Editing a minibinder against an ABM domain-containing protein

The starting design is a minibinder of 65 residues that lays two helices against an ABM domain-containing protein from Pseudomonadota.

Target sequence: MFAVTVTFTLIPGGAEAFMPLMLANARKTLADEPGCLRFDVCTDPAHPDEVFLYEIYYNREAFDRHLDAAHFQSFDAATAHLVWAKDVRTYAQVQT

Starting design: SKEEEKLRRLLALIEARGKAFMKAFMEEVKEKGLSPEDAKKLFLERGMEAAKESAKFIKEFLASN

The binder's first helix runs along the target's Leu21, Ala24 and the helical stretch from Ser74 to His81. Its second helix covers the target's Ile11, Pro12 and Trp84, then Glu16, Ala17 and Pro20. The interface is largely nonpolar, with hydrogen bonds from binder Glu15 to target Ser74 and from binder Ser54 to target His81. All structures and binding outcomes here are a model's in silico predictions, not measurements. Each design is compared with the parent sequence, meaning the best so far, and every edit is to the binder.

What does L11Y+I14D+A55L do to the starting design? The modelled interface deteriorates sharply, and no reliable pose emerges. In the parent sequence, Leu11 and Ile14 lie against the target's Leu21, and Ala55 against its Glu16 and Ala17. A charge on a greasy patch or extra bulk at either other site could be responsible, but the effects cannot be separated.

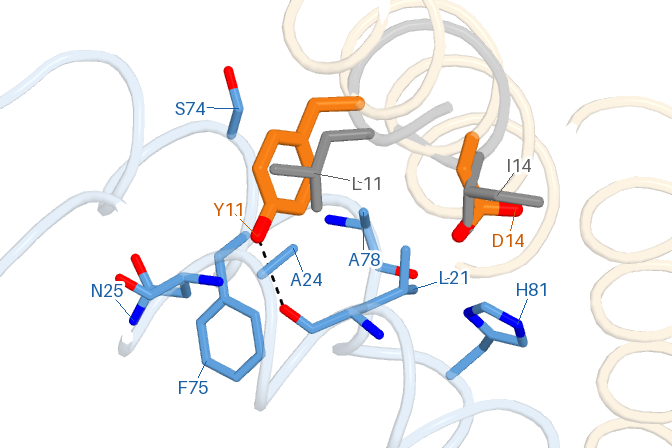
L11Y and I14D near target Leu21, Phe75 and Ala78, with old side chains gray, new ones orange and target residues blue. Only one of the repeated predictions is pictured each time, with dashes for its possible hydrogen bonds; the text counts only contacts that most of the models share.

How does G18T+A50N+A55H fare? It scores far below the parent sequence, again without a dependable pose. Binder Gly18 and Ala50 only graze the target near His81. All three edits enlarge small residues facing the target, so crowding is plausible.

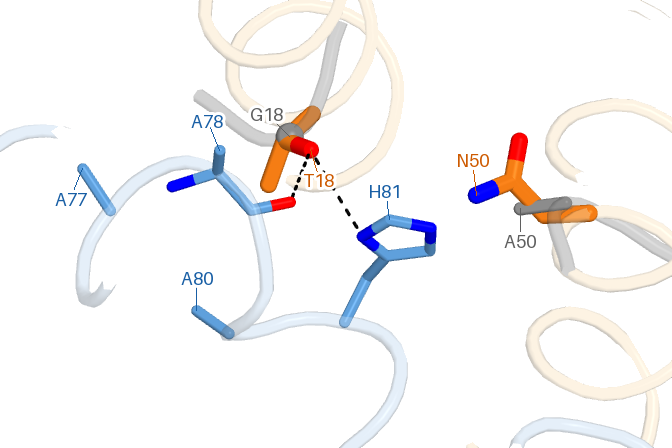
G18T and A50N with target Ala77, Ala78, Ala80 and His81.

What follows from E3Q+L11V, both in the first helix? The modelled interaction gets much stronger, and this becomes the parent sequence. Gln3 gives up the glutamate's faint contact with target Arg27. Val11 meets target Ser74, where leucine met Leu21 and Phe75, and binder Leu7 and Leu10 also loosen their hold. These mostly lost contacts do not explain the gain, and neither edit can be credited alone.

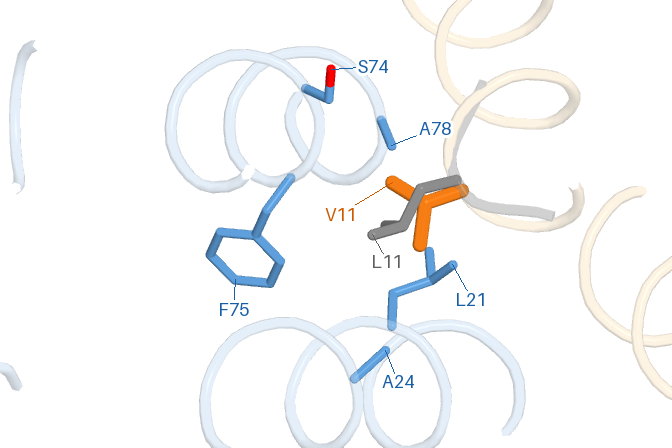
L11V with target Leu21, Ala24, Ser74, Phe75 and Ala78.

Where does L10A+I14F+A50G land? It scores below the parent sequence. Phe14 touches the same target residues as isoleucine, Leu21 and Ala78, while positions 10 and 50 stay at the margin. Contacts shift along both helices, perhaps to accommodate the ring. Glycine also tends to destabilize a helix.

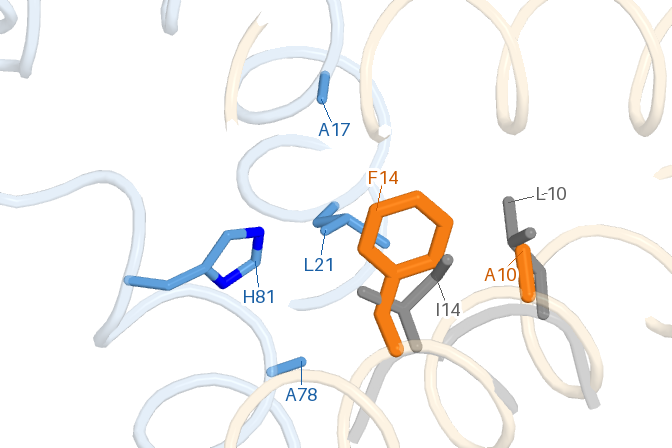
I14F and L10A with target Ala17, Leu21, Ala78 and His81.

What about L44F+A51D+A55S, all in the second helix? By the model, this design is much less likely to bind. Phe44 adds target Pro12 to the leucine's partners, Ile11 and Trp84. Asp51 hydrogen-bonds to target His81, but binder Ser54 loses its own bond there, and Ser55 leaves target Glu16 and Ala17. Putting a charge in the largely nonpolar pocket around position 51 may cost more than its new bond returns.

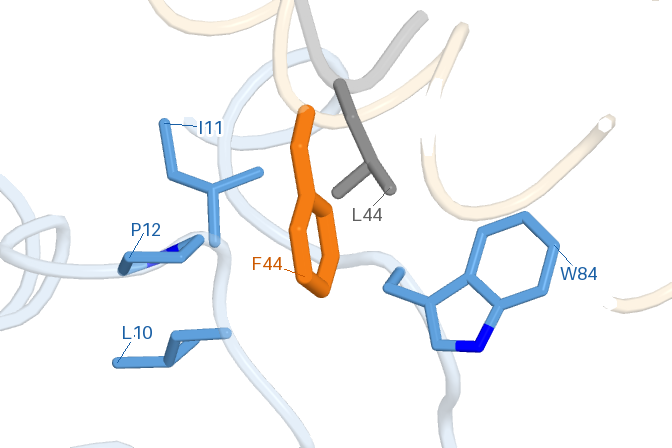
L44F with target Leu10, Ile11, Pro12 and Trp84.

What happens with I14A alone? The modelled interface improves, and the edit is carried forward. Alanine keeps the contact with target Leu21 and drops the one with Ala78, while binder Leu10 settles back onto Leu21. A smaller side chain, and one that favors a helix, probably lets its neighbours fit better.

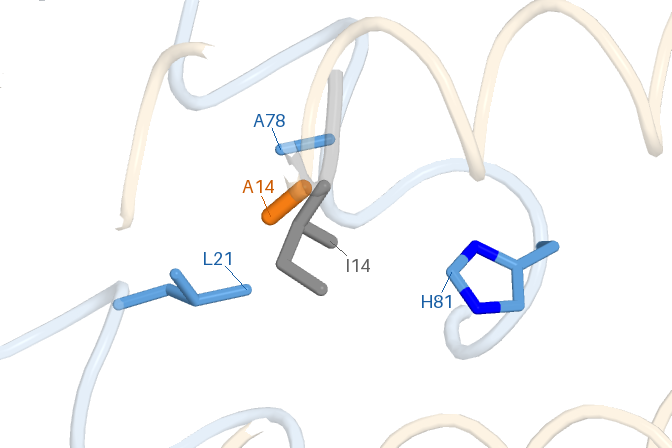
I14A with target Leu21, Ala78 and His81.

How does A14L compare at the same position? The modelled interaction weakens. Leucine reaches only target Leu21, as alanine does, and binder Ile58 loses its contact with that residue. Since isoleucine also trails alanine, the likely reading is that bulk here gets in the way.

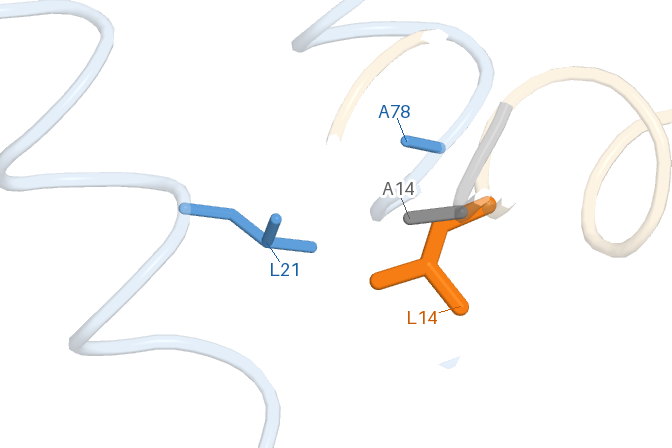
A14L with target Leu21 and Ala78.

What is the effect of E4N, near the binder's N-terminus? The design scores about level with the parent sequence, which stays. Neither glutamate nor asparagine makes a lasting contact with the target, so the interface has little to gain or lose.

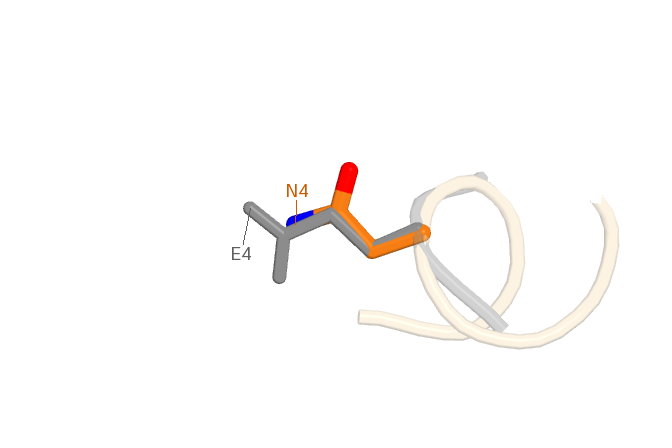
E4N, with no target residue near enough to be drawn.

How does Q3E+L7N+E15P turn out? The modelled interface deteriorates greatly. Pro15 still touches target Ser74 but loses the glutamate's hydrogen bond to it and the contact with Ala77. Asn7 merely brushes the target, and Glu3 stays clear. Proline lacks the backbone NH that a helix needs, making it a natural suspect, though undoing E3Q may also matter.

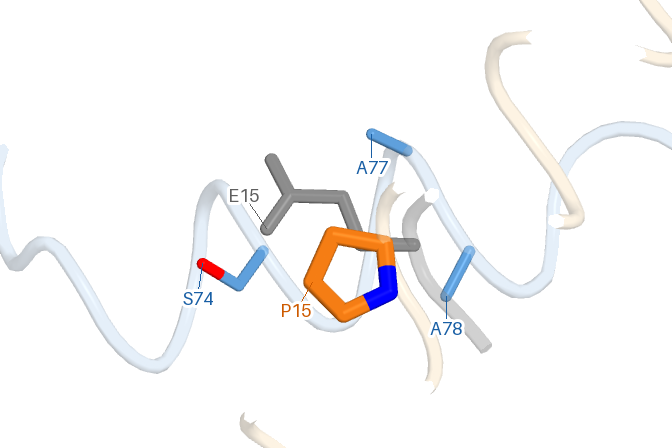
E15P with target Ser74, Ala77 and Ala78.

What comes of M22L+L44G+L62E? It falls far below the parent sequence in the model. Gly44 has no side chain to replace the leucine's packing against target Ile11 and Trp84. Leu22 keeps target Ala80 but loses His81, and Glu62 remains at the fringe near target Pro20. Uncovering the nonpolar patch is a likely cost, though it is not isolated.

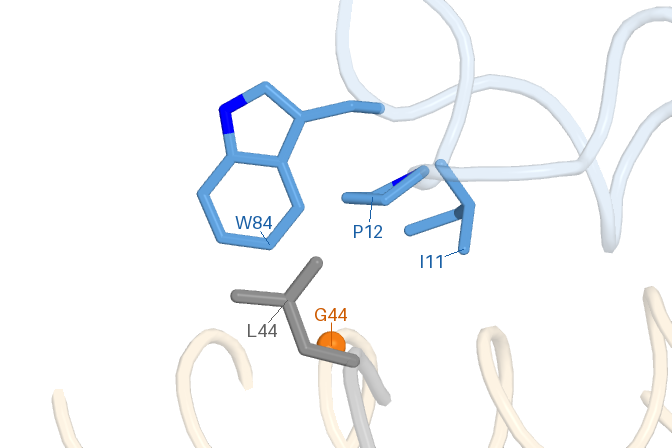
L44G with target Ile11, Pro12 and Trp84.

Where does E15L+A51Y+S54D stand? It is far less likely to bind, by the model, which finds no trustworthy pose. The edits replace the residues that hydrogen-bond to target Ser74 and His81. They also put a large ring where binder Ala51 sits beside target Gly13, Gly14 and Ala17, a space that may be too shallow for it.

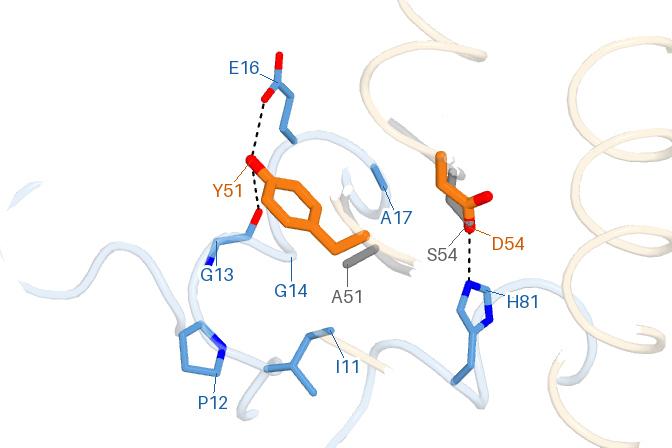
A51Y and S54D with target Ile11, Gly13, Gly14, Ala17 and His81.

What does the model make of L10E+F21E+G47D? Predicted binding is much weaker, and the pose is uncertain. In the parent sequence, binder Leu10 covers target Leu21, binder Phe21 rests on target His81, and binder Gly47 lies near target Ile11. Carboxylates at these sites would probably shed water with little in return.

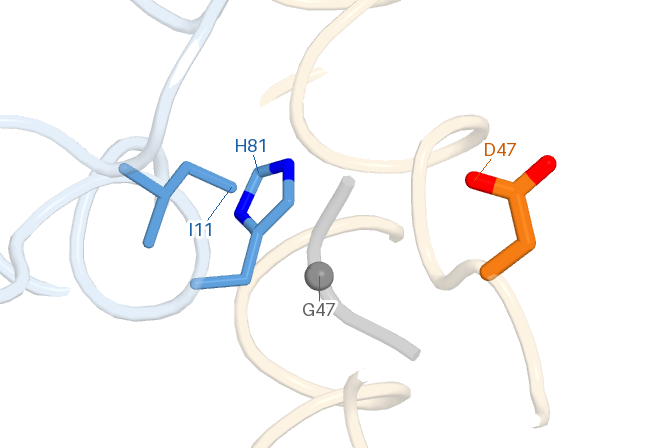
G47D, with the variant laid onto the earlier design's pose, beside target Ile11 and His81.

How does L10F+M48A perform? The modelled interaction becomes far weaker. Phe10 spreads onto target Pro20 as well as Leu21, but binder Ile58 loses Leu21. Ala48 gives up the methionine's contact with target Pro12. Either crowding or lost packing could be at work, and a new salt bridge from binder Lys59 to target Glu16 does not make up the difference.

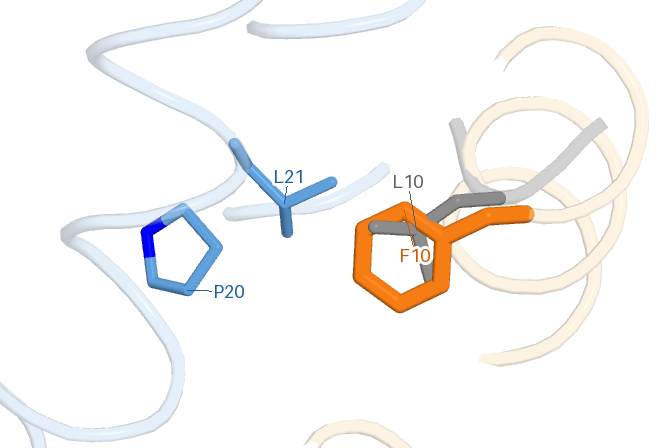
L10F with target Pro20 and Leu21.

What does G18N do by itself? It scores far below the parent sequence. Asparagine hydrogen-bonds to the backbone of target Ala77 and His81 and packs against Ala78, all of which glycine only skims. However, binder Lys19 and Met22 come away from target Ala77 and Ala80. The side chain seems to act as a wedge between the helices, which would also fit the earlier design containing Thr18.

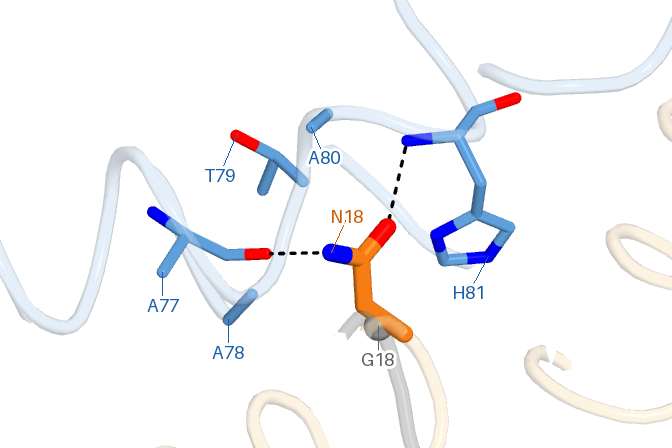
G18N with target Ala77, Ala78, Ala80 and His81.

What results from L10Q+F21L? The modelled interface deteriorates severely, leaving no credible pose. Glutamine puts a polar group by target Leu21, and leucine removes the aromatic ring that lay against target His81. No charge is added, so weaker packing at one or both sites may be enough.

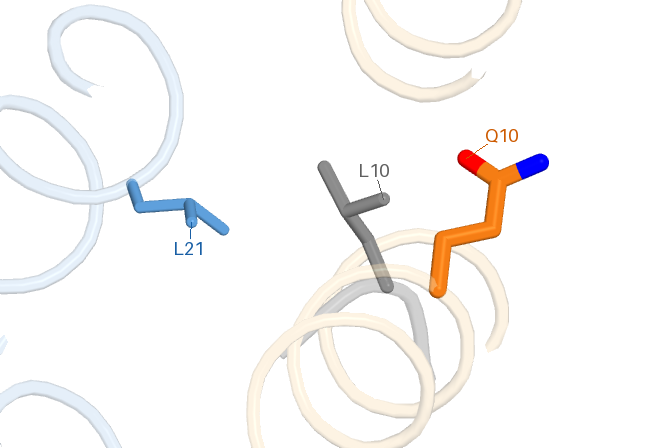
L10Q, with the variant laid onto the earlier design's pose, beside target Leu21.

How does V11L+G47S compare? The modelled interaction is essentially unchanged, and the parent sequence stays. Leu11 trades target Ser74 for Ala24, His71 and Phe75, and binder Leu7 gains target Ala24 and Arg27. Ser47 touches target Ile11, but binder Phe43 loses that residue and binder Lys40 loses target Trp84. Gains on one helix may offset losses on the other.

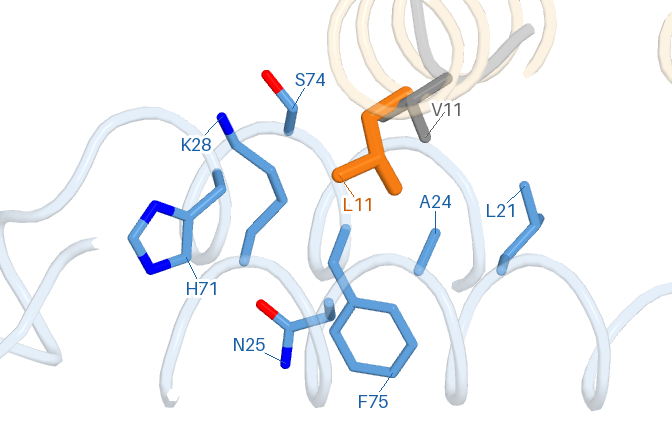
V11L with target Leu21, Ala24, His71, Ser74 and Phe75.

What about V11L+E15A+S54D? It scores above the parent sequence and replaces it. Leu11 nestles among target Leu21, Ala24, His71 and Phe75, and binder Leu7 again reaches target Ala24 and Arg27. Ala15 touches target Ser74 without a hydrogen bond, while Asp54 keeps the bond to target His81, for which a carboxylate is a good partner. The credit cannot be divided, but Asp54 is evidently tolerated, which points to the other edits in E15L+A51Y+S54D.

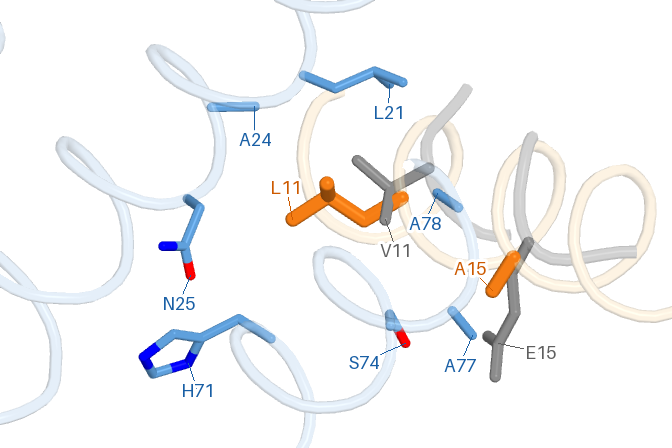
V11L and E15A with target Leu21, Ala24, His71, Ser74 and Ala77.

What happens with L10R alone? The design is much less likely to bind, by the model. Arginine loses the leucine's contact with target Leu21 and finds no stable replacement, and binder Leu7 slips off target Ala24 and Arg27. This nonpolar spot appears to suit a medium-sized aliphatic side chain, consistent with the other edits at position 10.

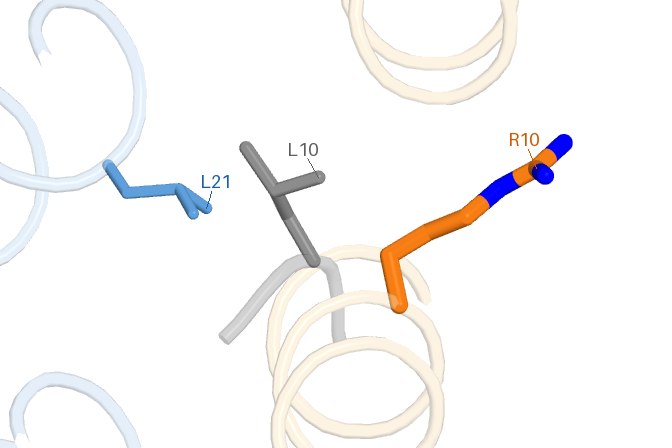
L10R with target Leu21.

The best design overall is the one made by V11L+E15A+S54D. It differs from the start by E3Q+I14A+E15A+S54D, with Leu11 restored. It scores far above the starting design, and its interface is predicted with confidence.

Final design: SKQEEKLRRLLALAAARGKAFMKAFMEEVKEKGLSPEDAKKLFLERGMEAAKEDAKFIKEFLASN

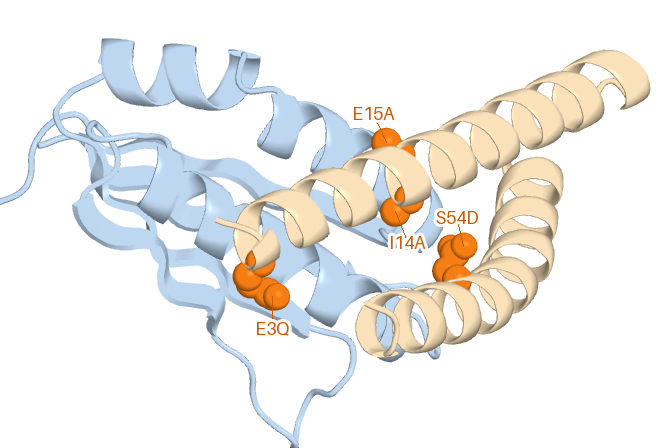
The whole final complex, with the target pale blue, the binder pale orange and the side chains that differ from the start as orange spheres.

For this target, the predictions favor nonpolar cover on three areas. The target's Leu21 and its neighbours take binder Leu10, Leu11 and Ile58, although valine also serves at position 11. The target's Ile11, Pro12 and Trp84 take binder Phe43, Leu44 and Met48. The target's His81 takes binder Phe21 and Met22, plus a hydrogen bond from serine or aspartate at position 54.

Where the helices come close, the predictions favor small residues. The clearest cases are binder Ala14 and Gly18, with support for Ala51 and Ala55 coming only from combined edits. Alanine can serve at position 15, so the hydrogen bond to target Ser74 appears dispensable. The things to avoid are bulk at these tight sites, charged or polar groups in place of the nonpolar contacts, proline within a helix, and new hydrogen bonds that come at the expense of neighbouring packing.